Q: What is the target, and where does the binder sit on it?

A: The target is a HEPN domain-containing protein, possibly just one domain of it. The binder, a nanobody, sits on a mostly helical surface that mixes hydrophobic and charged side chains. All structures and effects on binding described here are computer predictions, not measurements.

Q: Here is the target sequence: MFDKEEFERWIAQASDTLNSARQDYSTKSYNWCCFKAQQAAEYAVKGLLKGLGVSAYGHSIVKLLRDLEIYGLSIQTLTSCAKTLDRHYVPARYPDAFTEGSPFEFYDDKTALEALSCAEKICDFCIANRKKYE

And here is the starting nanobody: QWQLVESGGGLVQAGGSLRLSCTASGFDISNFIPGWYRQTAGNEREWVAFIFRLIGNLYADSVKGRFTISRDNAKNTVYLQMNSLKPEDTAVYYCAADDLYDPDDELYWGQGTPVTVSS

A model of the two together, with the target as the first chain:
Amino acid sequence: MFDKEEFERWIAQASDTLNSARQDYSTKSYNWCCFKAQQAAEYAVKGLLKGLGVSAYGHSIVKLLRDLEIYGLSIQTLTSCAKTLDRHYVPARYPDAFTEGSPFEFYDDKTALEALSCAEKICDFCIANRKKYE
Amino acid sequence: QWQLVESGGGLVQAGGSLRLSCTASGFDISNFIPGWYRQTAGNEREWVAFIFRLIGNLYADSVKGRFTISRDNAKNTVYLQMNSLKPEDTAVYYCAADDLYDPDDELYWGQGTPVTVSS
């Protein structure tokens, strides 16, 4: 039985995080926009897994999507977006990813717009595939 | 055999308005993230607006408050309402669509519609 309530809790968090990422874009906090875009997609995929009663661990969207594939969902079209977002998980927050400077200096509007688009695609996928279990 | 076709461009005086239309054929625009770009002579295309399904409408700073993007899925059409036009809005405007499920992440592009805003 699909756990609709657990799915909806996680999708609500994903949606809220995505809205926060949009606000960061508008204020030109592009590294934070990218980080929150990754988080939103992670929460959406975890929501679908938890709705299916599947354990959902870690922060890799790529790995989490592969777990969904076991249940017959085609995730091939999301792989590029998942890899793009996974790249932001650490470097968007930590200066250690750069030889000099801080993350905010190395992120731009183009990178953040791409991250938002990727998060949109992954979140929409999870919402659309929830309907298969109604 | 897919196509995006823009219309509604033209010459307008500063302070005026134009409404651009973009009609998709050969595919269902509702499965895409539609948007508008513009290009001035000698420059790269600049993003103007997108309609996200979950995020909502997003606008470039230069057009916020003056431009409104919208869609009519029944007509397979996307619009850009451009108000309070300035000479710096003079550009060729391109409709774009980002496929929600395309692994190559390529934008679909229209042919462009020129807009000239005279002072």
């Amino acid at each position: 039985m699909f756990d609709k309530e657990e799915f909806e809790r996680w999708i609500a968090q994903a949606s809220d995080t995505l809205n926060s990422a949009r606000q960061d874009y508008s204020t030109k906090s592009y590294n934070w926009c990218c980080f929150k875009a990754q988080q939103a997609a992670e929460y959406a995929v975890k929501g679908l897994l938890k709705g299916l009663g599947v354990s959902a661990y870690g922060h890799s969207i790529v790995k989490l999507l592969r777990d969904l594939e076991i249940y017959g969902l085609s995730i091939q079209t999301l792989t590029s977006c998942a890899k793009t977002l996974d790249r932001h998980y650490v470097p968007a927050r930590y200066p250690d990813a750069f030889t000099e400077g801080s993350p905010f200096e190395f992120y731009d509007d183009k990178t953040a717009l791409e991250a938002l688009s990727c998060a949109e695609k992954i979140c929409d996928f999870c919402i659309a595939n929830r309907k298969k279990y109604e | 055999q897919w196509q995006l076709v823009e219309s509604g461009g033209g010459l307008v005086q500063a302070g005026g308005s134009l409404r651009l239309s973009c009609t998709a054929s050969g595919f269902d625009i509702s499965n895409f993230i539609p948007g508008w770009y513009r290009q001035t002579a000698g420059n790269e295309r600049e993003w103007v607006a997108f309609i996200f399904r979950l995020i909502g409408n997003l606008y470039a700073d230069s057009v916020k408050g003056r431009f409104t993007i919208s869609r009519d899925n029944a007509k397979n059409t996307v619009y850009l309402q451009m108000n309070s036009l300035k000479p710096e809005d003079t550009a060729v405007y391109y409709c774009a669509a980002d496929d929600l499920y395309d692994p190559d992440d390529e934008l679909y592009w229209g042919q462009g519609t020129p807009v000239t805003v005279s002072s």

How do they meet?

A: Numbering runs sequentially along each chain, not by an antibody scheme. The binder's CDR2 lies against target L18, R22, L113 and E120, while CDR3 reaches target T77, K121, D124 and F125. In the framework, W47 rests on target Y25 and L113, and D61 pairs with target K28. Every mutation is made in the binder, on the best design so far, called the incumbent.

Q: The first trial is Y101M, in CDR3. What happens?

A: Predicted binding is weaker, so the starting design stays. Y101 hydrogen-bonds to target D124 and leans on target F125. Methionine has neither the hydroxyl nor the ring, but the variant cannot be placed reliably, so the cause is uncertain.

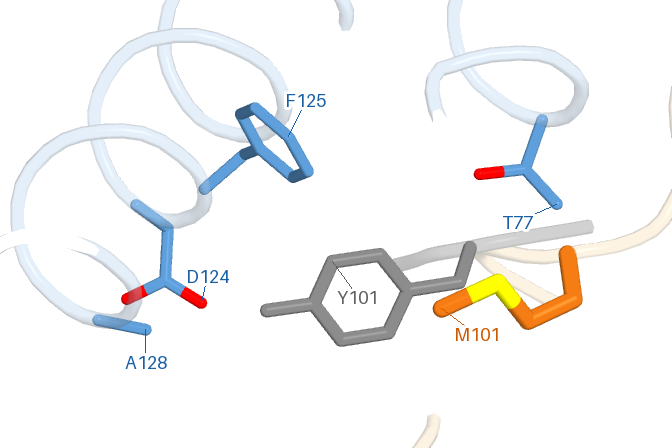
Y101M, with the old side chain in gray, the new one in orange, and target T77, D124, F125 and A128 in blue. Throughout, dashed lines are the polar contacts of just the one model drawn; the text counts only contacts that most of the models share.

Q: What about D105W, in the same loop?

A: This variant is less likely to bind, by the model, and is dropped. D105 forms a salt bridge with target K121, whereas the tryptophan's position is unresolved. A bulky ring may suit this spot less than a small polar group.

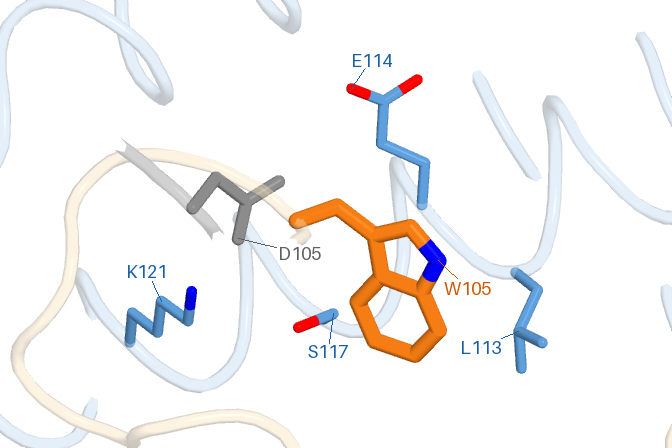
D105W beside target L113, E114, S117 and K121.

Q: How does L54D, in CDR2, fare?

A: It is expected to be a far weaker binder. L54 nestles against target L18, E120, C123 and I127, and its backbone hydrogen-bonds to that E120. No dependable complex emerges with aspartate, which probably gives up hydrophobic packing while putting a negative charge beside the target's glutamate. Leucine stays.

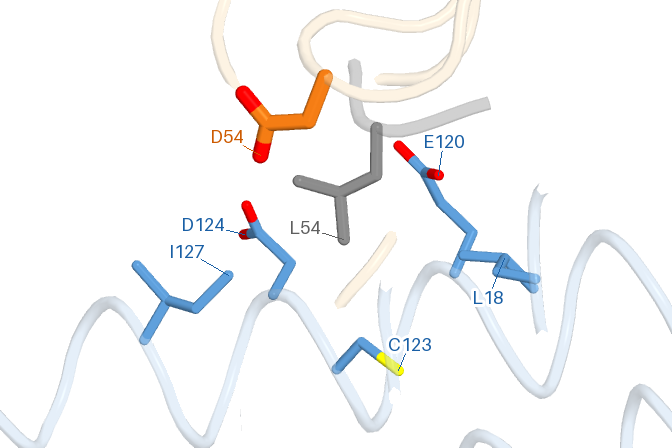
L54D among target L18, E120, C123, D124 and I127.

Q: And D99A, in CDR3?

A: Predicted binding is stronger, and this becomes the incumbent. D99 only grazes target K121, and alanine only grazes target S117, so the contacts do not explain the gain. One possibility is that it removes a charge that was partly shielded from water without a good partner.

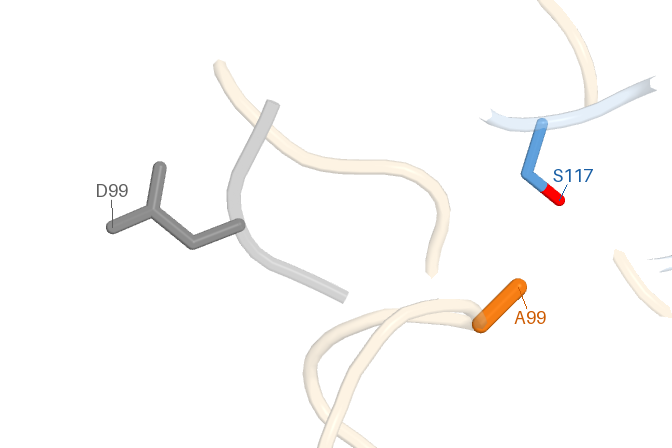
D99A near target S117.

Q: What does I55P do in CDR2?

A: It makes the nanobody far less likely to bind, by the model, and is discarded. I55 lies against target L18, R22 and L116, with a backbone hydrogen bond to that arginine. The proline variant has no trustworthy placement; its ring may distort the backbone and fill the space poorly.

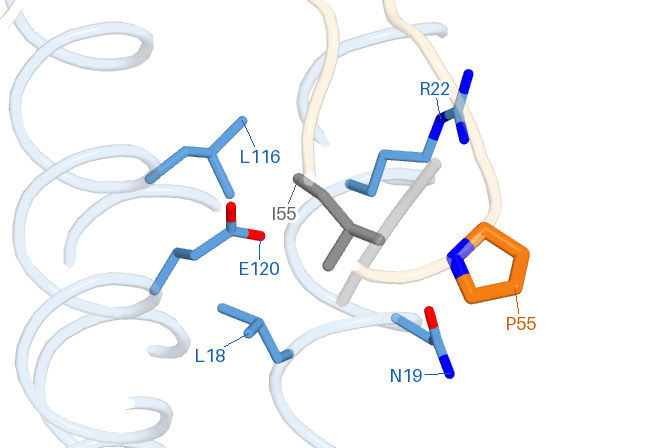
I55P with target L18, R22, L116 and E120.

Q: And I55D, at the same position?

A: Predicted binding is again far weaker, so isoleucine remains. Aspartate could in principle pair with target R22, but no convincing arrangement appears. Together, these trials suggest that the position needs isoleucine's hydrophobic shape against target L18 and L116.

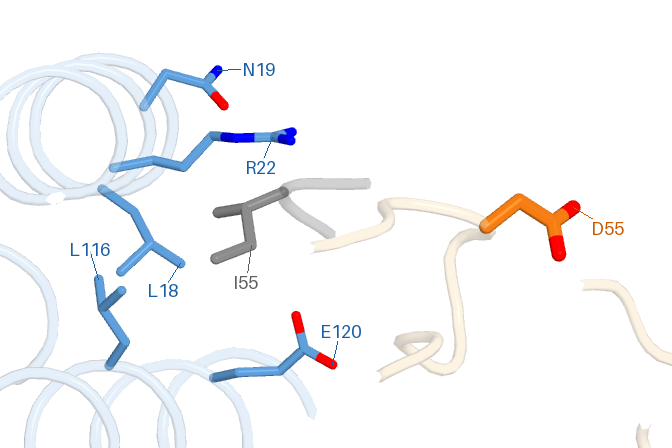
I55D with target L18, R22, L116 and E120.

Q: What comes of D98W, in CDR3?

A: Predicted binding is about the same, and the incumbent holds. The salt bridge from D98 to target K121 gives way to tryptophan packing across target L113, S117 and K121. The added surface contact plausibly offsets the lost charge pair.

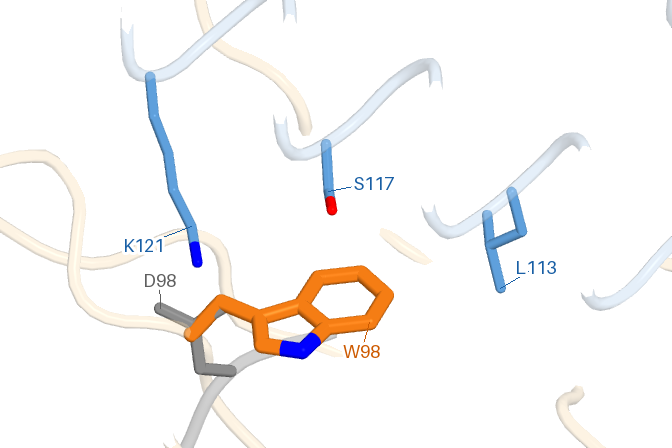
D98W beside target L113, S117 and K121.

Q: The next trial combines F50M, R53N, I55E and N57Y, all in CDR2. What is the result?

A: The variant is expected to be a far weaker binder, and none of it is kept. In the incumbent, F50 touches target L113, R53 forms a salt bridge with target D124, I55 meets target L18 and L116, and the N57 backbone bonds to target R22. The new contacts cannot be assigned. I55E resembles I55D, but no single mutation can be blamed.

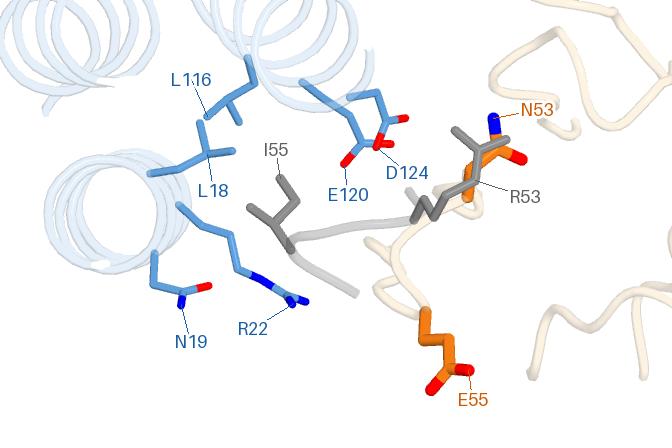
R53N and I55E with target L18, R22, L116, E120 and D124.

Q: How about L54V?

A: By the model, it is far less likely to bind, and L54 is retained. Leucine reaches target L18, E120, C123, D124 and I127, while the valine variant finds no clear seat. Valine is shorter and branches nearer the backbone, so reach and shape seem to matter as well as hydrophobicity.

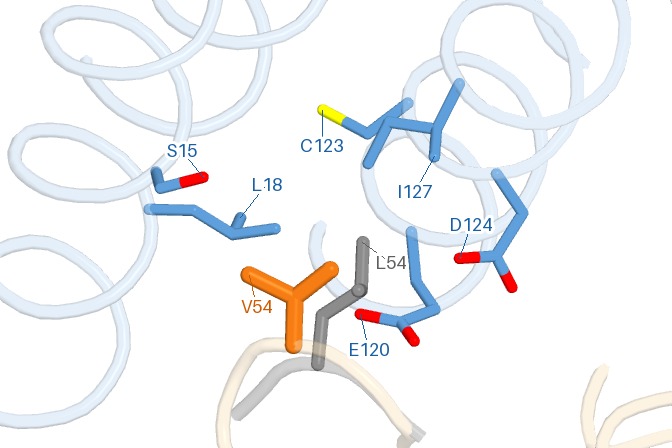
L54V among target L18, E120, C123, D124 and I127.

Q: What happens with F52Y in CDR2, together with D98E, D102S and D105N in CDR3?

A: This combination is expected to be a stronger binder and becomes the incumbent. F52 lay against target L113, L116, S117 and E120. Tyrosine gives up the leucines, keeps the other contacts and adds a hydrogen bond to target S117, a natural partner for a hydroxyl. E98 preserves the salt bridge to target K121 and also lies along that lysine.

Neither D102 nor, by this stage, D105 had a lasting contact. Now S102 brushes target T77, and N105 brushes target S80 and K121. The new hydrogen bond or the reduced negative charge may help, but the trial cannot separate them.

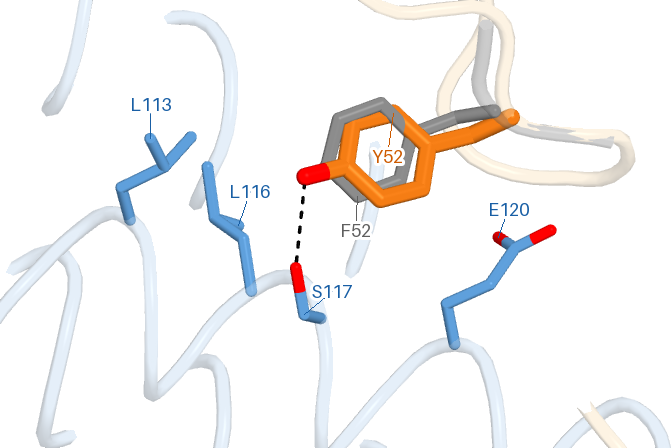
F52Y beside target L113, L116, S117 and E120.

Q: And D104I, in CDR3?

A: It is about as likely to bind, by the model, so D104 stays. Neither side chain engages the target consistently, which probably explains why so different a residue matters so little.

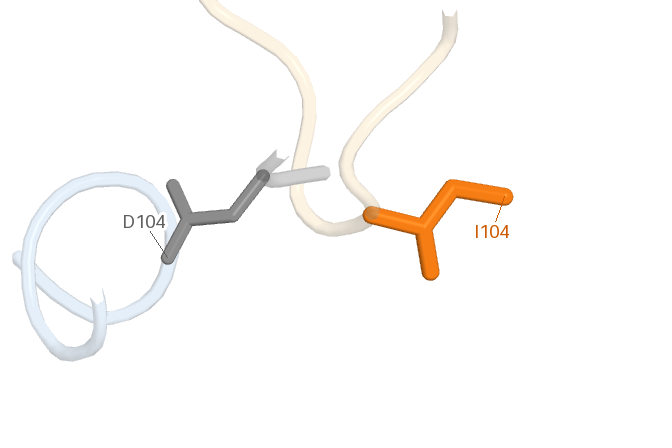
D104I, with no target residue close enough to be drawn.

Q: E98D restores the original residue. How does that go?

A: Predicted binding is stronger, giving a new incumbent. Aspartate keeps the salt bridge to target K121 without glutamate's extra packing, and binder N105 gains a hydrogen bond to target S80. The shorter side chain may let CDR3 settle better. This also suggests that the earlier combination improved despite D98E.

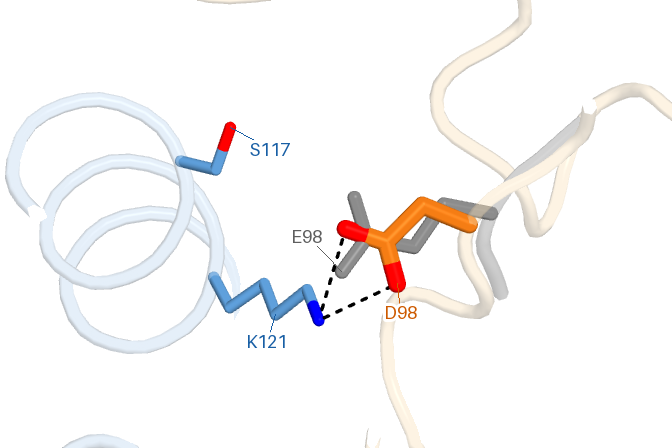
E98D beside target S117 and K121.

Q: What does N57A do, in CDR2?

A: The design is more likely to bind, by the model, and the mutation is carried forward. The backbone hydrogen bond to target R22 fades to a glancing touch, and binder Y101 loses a contact with target T77. These losses do not explain the gain; perhaps a small side chain suits the loop's shape.

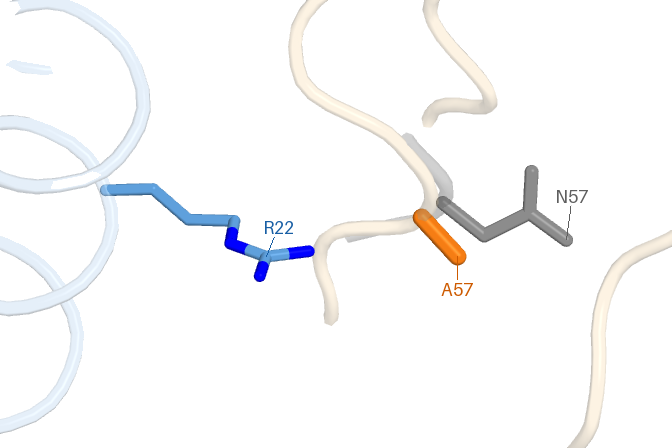
N57A near target R22.

Q: What about N105D, another return to a starting residue?

A: Predicted binding is essentially unchanged, so N105 remains. Asparagine hydrogen-bonds to target S80 and K121. Aspartate keeps only the bond to the serine, while the backbone of binder A99 picks one up with the lysine, possibly compensating.

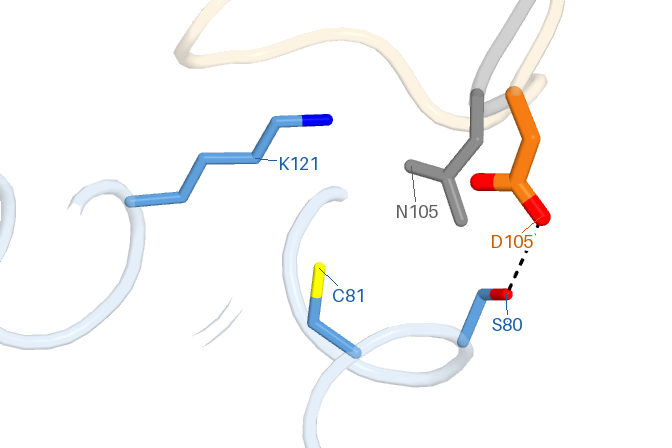
N105D beside target S80, C81 and K121.

Q: How does A57Y turn out?

A: It is expected to be a far weaker binder, and alanine stays. The backbone hydrogen bond to target R22 returns, and binder R53 gains packing against target D124, so the contacts do not account for the drop. Alanine outperforms both asparagine and tyrosine, suggesting that small size matters more here than that bond.

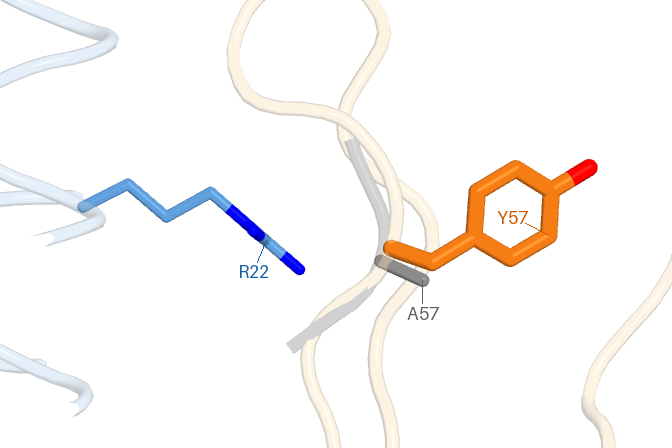
A57Y near target R22.

Q: And R53H, also in CDR2?

A: Predicted binding is far weaker, and the mutation is rejected. The backbone hydrogen bond to target E120 survives, but the salt bridge to target D124 disappears. Histidine is shorter and mostly uncharged, so it probably cannot replace arginine at this acidic patch.

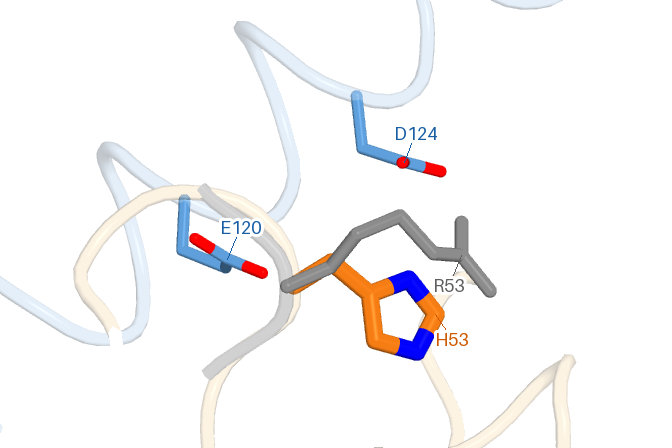
R53H beside target E120 and D124.

Q: What does Y101V do, in CDR3?

A: It is expected to bind about equally well, leaving the incumbent in place. Tyrosine's hydrogen bond to target D124 and contact with target F125 are lost. Instead, valine rests on target T77, and binder L100 gains contact with target D124. Tyrosine's contacts thus seem replaceable. Why methionine fared worse is unclear, though it was tried in a different background.

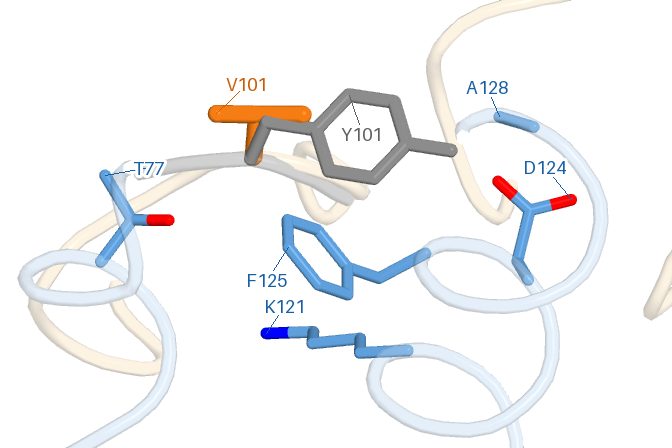
Y101V with target T77, K121, D124, F125 and A128.

Q: Which design is best overall?

A: It is the incumbent carrying F52Y, N57A, D99A, D102S and D105N, which is expected to be a far stronger binder than the start and has a confidently predicted interface. Its sequence is: QWQLVESGGGLVQAGGSLRLSCTASGFDISNFIPGWYRQTAGNEREWVAFIYRLIGALYADSVKGRFTISRDNAKNTVYLQMNSLKPEDTAVYYCAADALYSPDNELYWGQGTPVTVSS

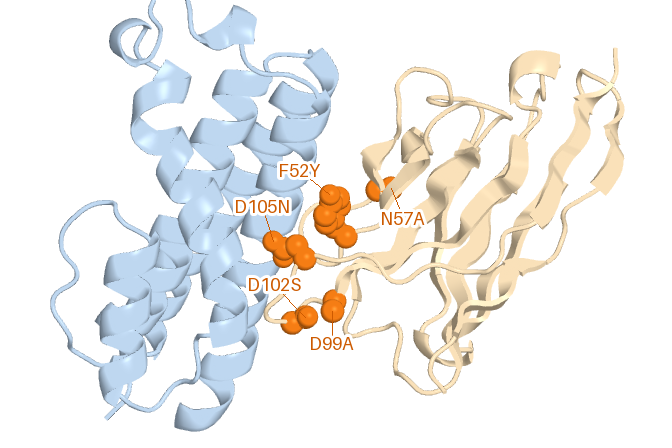
The final complex, with the target in pale blue, the binder in pale orange, and side chains that differ from the start as orange spheres.

Q: So what does this target want from a binder?

A: The predictions favor an interface anchored by CDR2. That means leucine at binder position 54 reaching target L18, C123 and I127, isoleucine at 55 against target L18, R22 and L116, and arginine at 53 paired with target D124. They also favor alanine at binder positions 57 and 99. Binder Y52 hydrogen-bonds to target S117, though its benefit is never isolated. Binder I33, W47, F50, L58 and D61 add contacts that are not tested individually.

CDR3 appears more tolerant. At binder position 98, facing target K121, aspartate is preferred to glutamate, and tryptophan roughly matches aspartate. Position 105 accepts asparagine or aspartate, 101 tyrosine or valine, and 104 aspartate or isoleucine.

The predictions argue against acidic residues at binder positions 54 and 55, valine at 54, proline at 55, histidine at 53 and a bulky ring at 57, and less strongly against methionine at 101 and tryptophan at 105.